# Minibinder variants against a flavin reductase family protein

The surface that the binder covered on this flavin reductase family protein was mostly loop and strand: a loop with two neighboring leucines, a strand offering backbone hydrogen bonds, and several arginines.

Target sequence: MTPASTTASMPPAPRAGDEHAVPHDDFRALMGSHPGGVAVVTTADARGTPYGFTCTALCSVSLDPPQLLVCAAAGGSTLPVLAARGAFTVNLLHGSGRRAAQAFAGPAAERFTTVPWRPGLLTGLPVLPQDAHATAECRVARTVPAGDHTIVIGEVLHTETHVPAAEAAPLLYGMRRYATWPL

Starting binder, two helices joined by a loop: SELEEYKATADKNMAILDEMLEEHKETGGKNGSIKSAEGLKAAVAKRKQELREAYEKIKAEQQ

All structures and binding outcomes were computed, not measured. Each candidate was made from, and compared with, the best design so far, called the parent.

1. The first candidate changed asparagine 31 to aspartate and serine 33 to glutamine, and modeled binding appeared about the same. Neither it nor the parent had a reliable placement on the target, so contacts could not explain these loop edits, which were dropped.

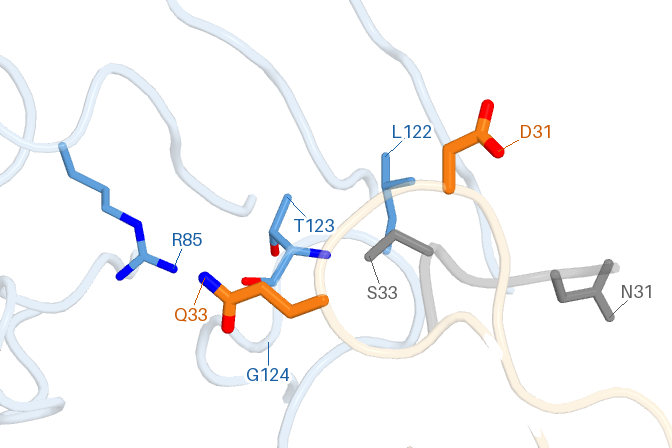
Asparagine 31 to aspartate and serine 33 to glutamine, parent overlaid on the new pose, with old side chains gray, new ones orange, and target Arg85, Leu122, Thr123 and Gly124 blue. These views use one predicted model apiece and draw its polar contacts as dashes; the text follows the consensus of the predictions, so the two can differ.

2. In the first helix, changing asparagine 13 to valine and isoleucine 16 to proline decreased predicted affinity. The placement remained uncertain, though proline, lacking a backbone NH, may have disrupted the helix.

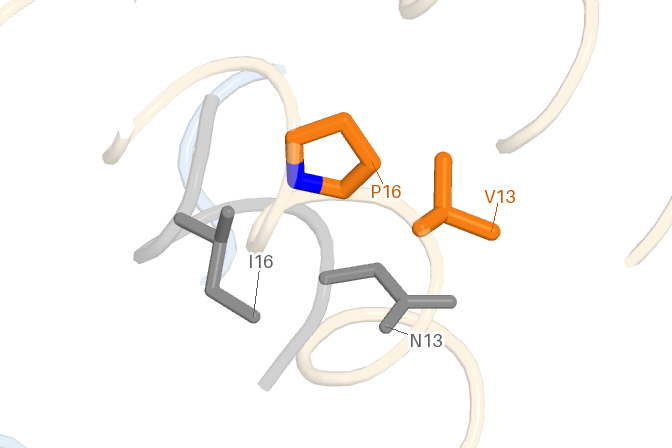
Asparagine 13 to valine and isoleucine 16 to proline, parent overlaid on the new pose, with no target residue near enough to draw.

3. With threonine 9 to tyrosine and alanine 54 to methionine, the binder was predicted to bind far more strongly, and became the parent. It now had a defined pose, with Tyr9 in the first helix against target Gly48 and Met54 in the second against target Ala46. Larger side chains plausibly reached these small residues better, but neither edit could be credited alone.

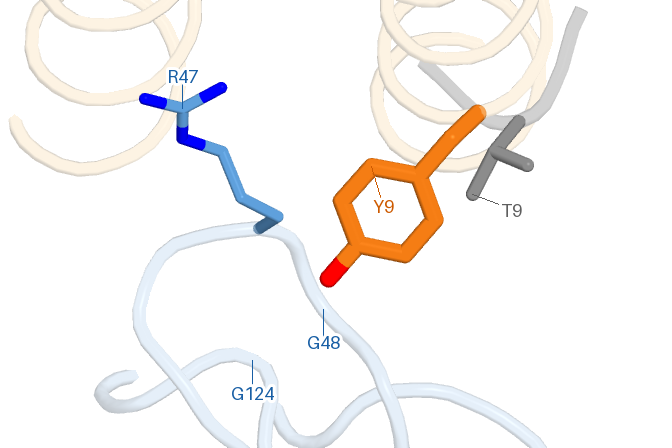
Threonine 9 to tyrosine, with target Arg47, Gly48 and Gly124.

4. Modeled next were glycine 32 to glutamine and arginine 47 to tyrosine, which appeared to impair binding severely. Gln32 lay against target His158 and Glu160, which glycine had only grazed. In the second helix, Tyr47 met target Thr123 and Gly124, removing a positive charge near target Arg85. These seemingly favorable changes did not explain the loss.

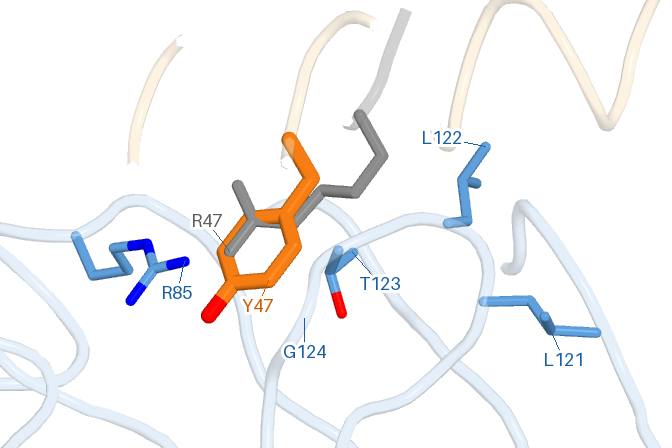
Binder arginine 47 to tyrosine, with target Arg85 and Leu121 through Gly124.

5. In the binder's loop, serine 33 to threonine sharply decreased predicted affinity. Threonine kept the hydrogen bond to target His158 and the backbone pairing with target Thr159, but lost serine's additional bond to that residue's backbone. Its extra methyl may have misaligned the hydroxyl.

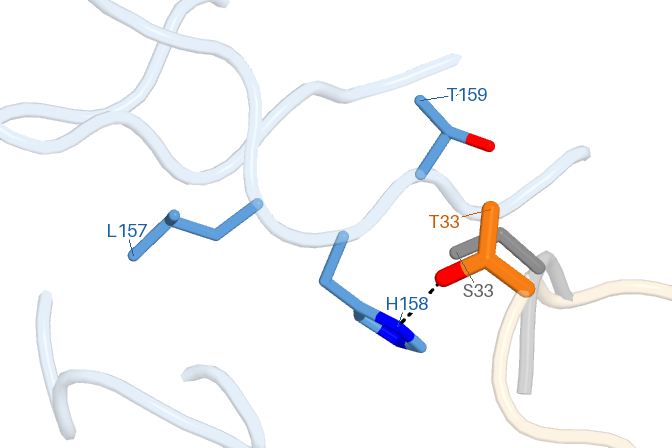
Serine 33 to threonine, with target Leu157, His158 and Thr159.

6. A candidate carrying tyrosine 6 to arginine and asparagine 13 to isoleucine was predicted to bind far more weakly. These first-helix positions had rested on target Arg47 and Pro119, respectively, and no reliable pose remained. Repulsion between arginines was one possible cause.

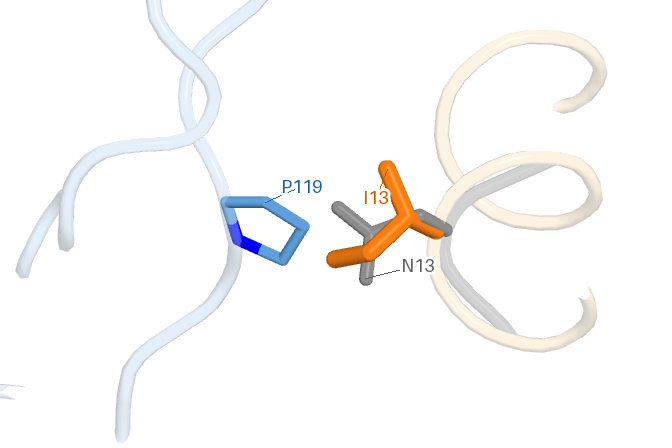
Asparagine 13 to isoleucine, overlaid on the parent's pose beside target Pro119.

7. Serine 33 to tyrosine and isoleucine 58 to glutamine, modeled together, appeared to impair binding greatly. Ser33 had bonded to target His158 and Thr159, while Ile58, in the second helix, had leaned on target Arg47. With both sites altered, the binder could not be placed with confidence.

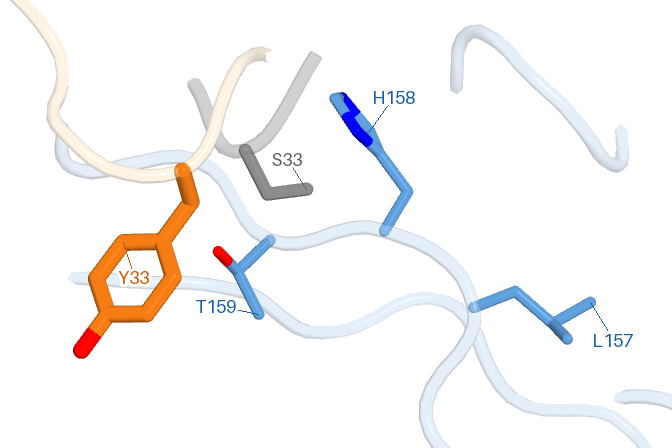
Serine 33 to tyrosine, overlaid on the parent's pose beside target Leu157, His158 and Thr159.

8. Changing isoleucine 16 to lysine and methionine 54 to valine greatly lowered predicted affinity. Ile16 had covered target Arg118 and Pro119, whereas Lys16 met target Leu121 in a different pose, and Val54 lost methionine's contact with target Ala46. Charge repulsion at 16 or shorter reach at 54 could have contributed.

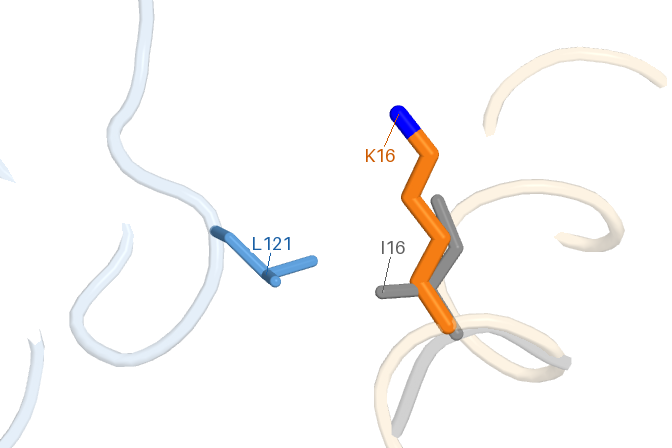
Isoleucine 16 to lysine, parent overlaid on the new pose, with target Leu121.

9. With arginine 47 to histidine and methionine 54 to arginine, the binder was expected to bind far more weakly. Its pose became uncertain. Any relief of repulsion near target Arg85 may have been outweighed by putting a charge where methionine had touched target Ala46, next to the target's own Arg47.

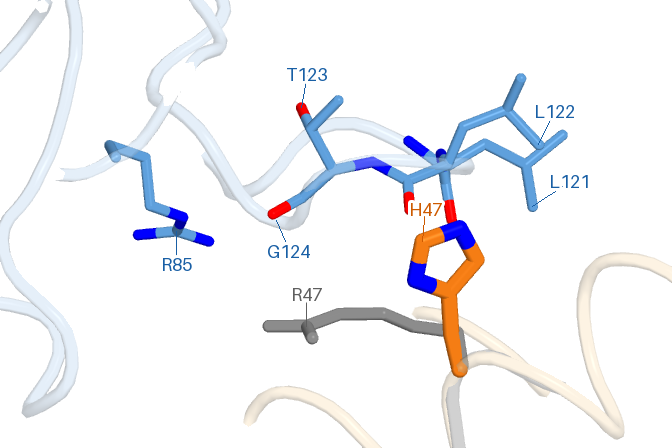
Binder arginine 47 to histidine, overlaid on the parent's pose beside target Arg85 and Leu121 through Gly124.

10. Isoleucine 58 to asparagine, modeled alone, appeared to impair binding severely. Packing against target Arg47 disappeared, as did binder Glu61's salt bridge to it, although binder Glu2 gained contact there. Isoleucine probably suited the arginine's aliphatic stem better than a polar amide did.

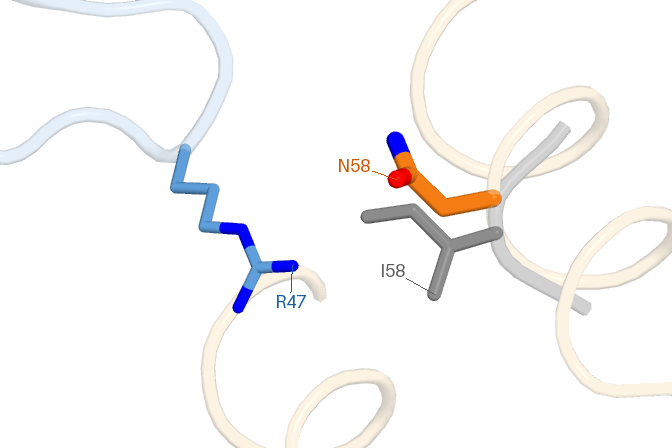
Isoleucine 58 to asparagine, with target Arg47.

11. On its own, serine 33 to glutamine greatly decreased predicted affinity. Where serine had bonded to target His158 and Thr159, no dependable pose survived. Glutamine was probably too long for that arrangement, a cost unseen in candidate 1, whose parent had no settled pose to lose.

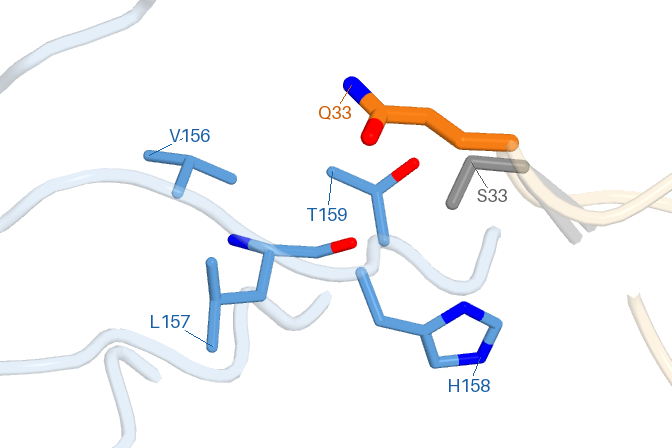
Serine 33 to glutamine, with target Val156 through Thr159.

12. The candidate with leucine 17 to valine was predicted to bind far more weakly. Val17 still touched target Leu121, but binder Ile16, Met20 and Ala43 lost contact with target Pro119, Arg118 and Leu121, respectively. The shorter, beta-branched residue may have changed how the first helix sat.

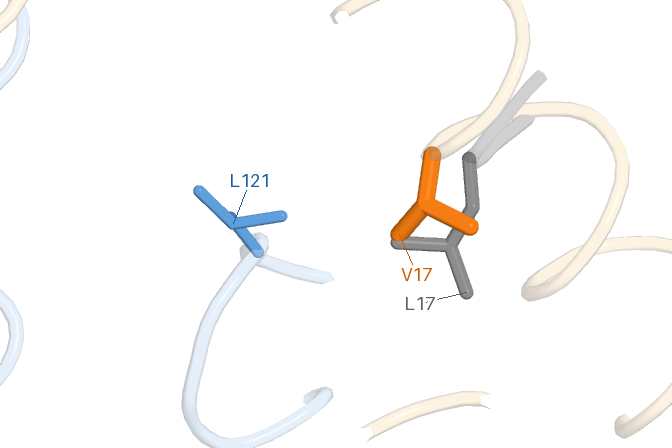
Leucine 17 to valine, with target Leu121.

13. Glycine 32 to serine appeared to enhance modeled binding, and was carried forward. Glycine had only brushed the strand, whereas Ser32 hydrogen-bonded to target His158. Binder Ser33 gave up its bond to that histidine, and binder Tyr6 left target Arg47. Sharing the strand's bonds between two serines may have given better geometry.

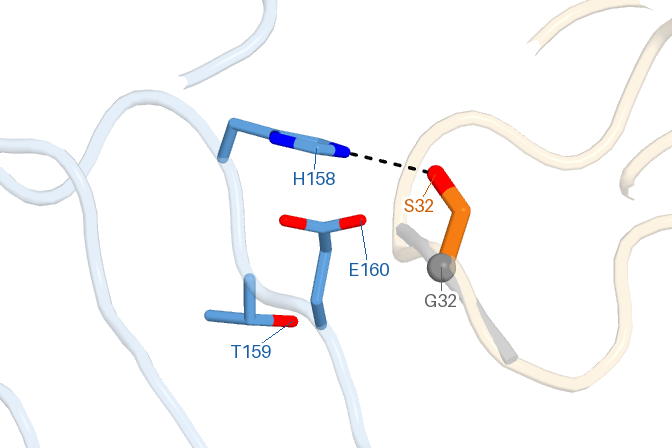
Glycine 32 to serine, with target His158, Thr159 and Glu160.

14. Changing tyrosine 9 to serine and leucine 40 to tyrosine increased predicted affinity, and both edits entered the parent. Ser9 gave up the contact with target Gly48, which was evidently dispensable here. Tyr40, in the second helix, lay on target Leu121 as leucine had, while binder Leu17 lost touch with it. The broader ring may have covered that leucine better, though its effect was not isolated.

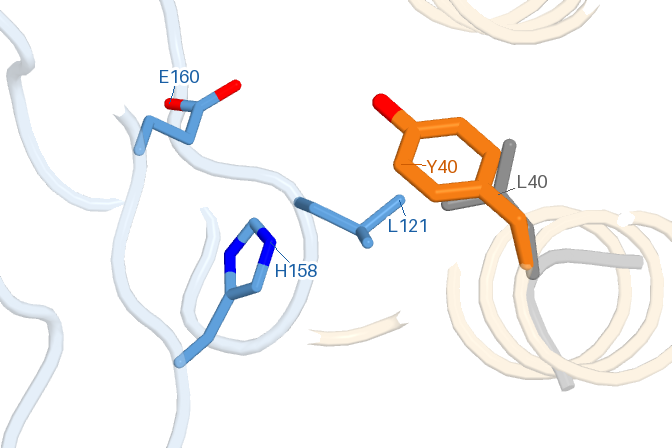
Leucine 40 to tyrosine, with target Leu121, His158 and Glu160.

15. With histidine 24 to methionine and tyrosine 40 to phenylalanine, the binder was predicted to bind far more weakly. No trustworthy pose remained. His24, in the first helix, had made no consistent target contact, and phenylalanine retained a ring suited to target Leu121, so the contacts left this loss unexplained.

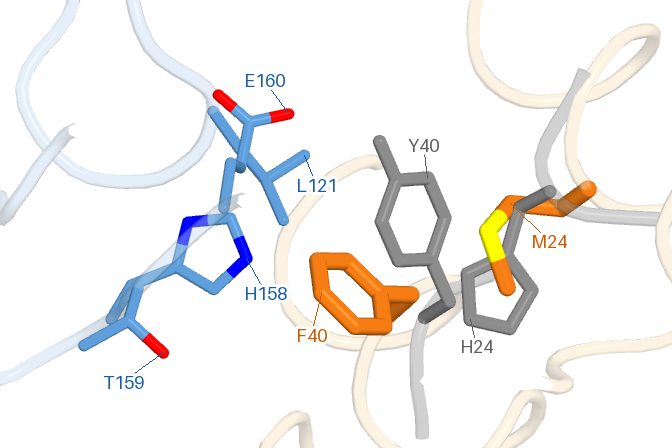
Histidine 24 to methionine and tyrosine 40 to phenylalanine, overlaid on the parent's pose beside target Leu121 and His158 through Glu160.

16. Modeled in the loop, serine 33 to alanine and isoleucine 34 to phenylalanine appeared to impair binding greatly. Ala33 kept only the backbone pairing with target Thr159, and binder Ser32 lost its bond to target His158. Phe34 kept isoleucine's contact with that histidine and added target Leu121 and Leu122, but the extra packing apparently could not replace the hydrogen bonds.

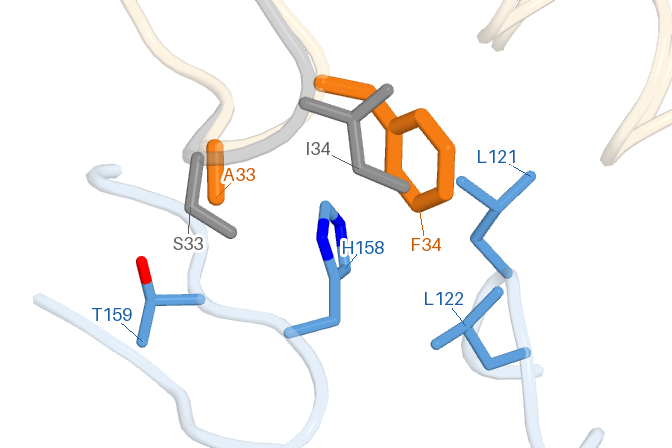
Serine 33 to alanine and isoleucine 34 to phenylalanine, with target Leu121, Leu122, His158 and Thr159.

17. Changing methionine 20 to asparagine and asparagine 31 to threonine decreased predicted affinity. Thr31 preserved the loop's backbone bond to target Thr161. In the first helix, Asn20 exchanged packing on target Arg118 and Leu121 for a hydrogen bond to that arginine, making lost nonpolar contact the likelier cause.

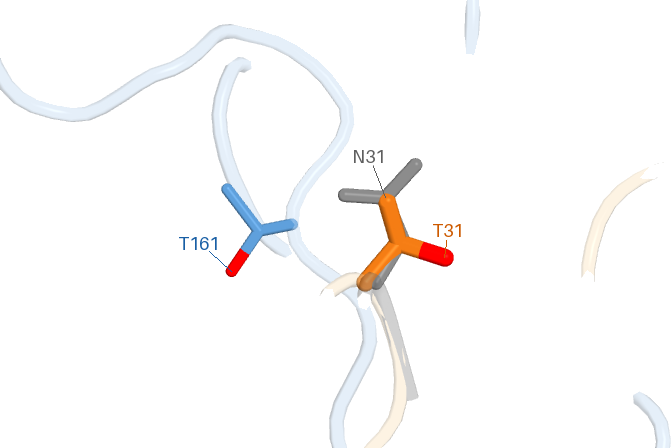
Asparagine 31 to threonine, with target Thr161.

18. The candidate with alanine 43 to tyrosine was predicted to bind far more weakly. Ala43, in the second helix, had nestled against target Leu121, whereas tyrosine bonded to the backbone of target Gly124 in a shifted pose. The ring was probably too large for the original fit.

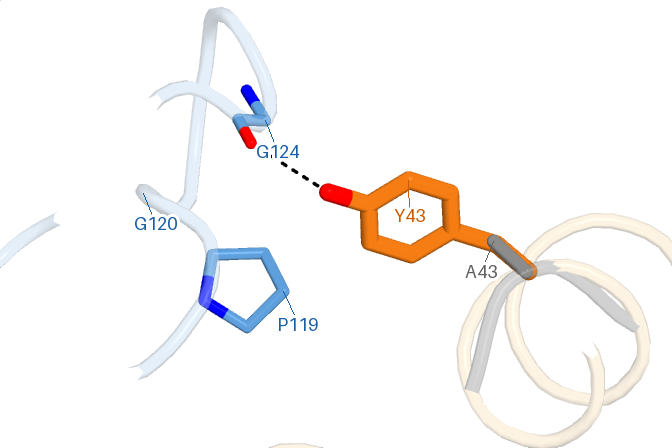
Alanine 43 to tyrosine, parent overlaid on the new pose, with target Pro119, Gly120 and Gly124.

Candidate 14 ranked best overall, with a confidently modeled interface and far better predicted binding than the start, from which it differed by Ser9, Ser32, Tyr40 and Met54.

Final sequence: SELEEYKASADKNMAILDEMLEEHKETGGKNSSIKSAEGYKAAVAKRKQELREMYEKIKAEQQ

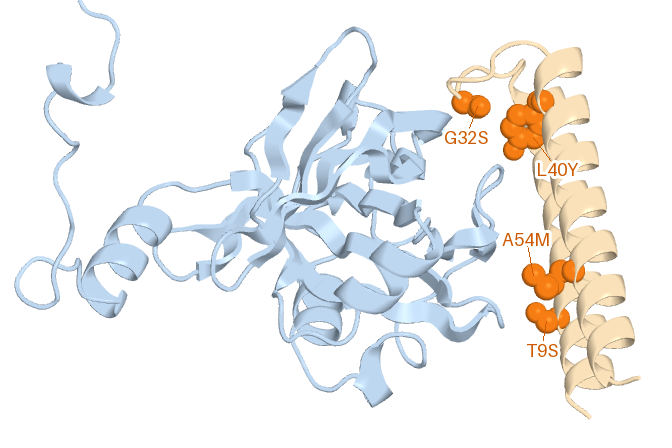
The final complex, with the target pale blue, the binder pale orange, and side chains differing from the start as orange spheres.

The predictions favored a binder loop paired with the target strand from His158 to Thr161. Binder positions 31 and 33 supplied backbone hydrogen bonds, Ser32 bonded to the histidine, and Ile34 packed against it. Serine was preferred at 33, where even threonine was costly.

Around target Arg118, Pro119 and Leu121, they favored nonpolar packing from binder Ile16, Met20 and Tyr40, with Asn13 resting on the proline, leucine rather than valine at 17, and a small alanine at 43. Target Arg47 formed a salt bridge with binder Glu2. Binder Met54 and Ile58 also seemed worth keeping, although their earlier contacts were not evident in the final model.

The models argued against bulk at binder positions 33 and 43, and against polar replacements at 58 or, less certainly, at 16, 20 and 54. Binder Arg47 remained near target Arg85, but it was never edited alone, so the value of removing that like charge stayed unknown.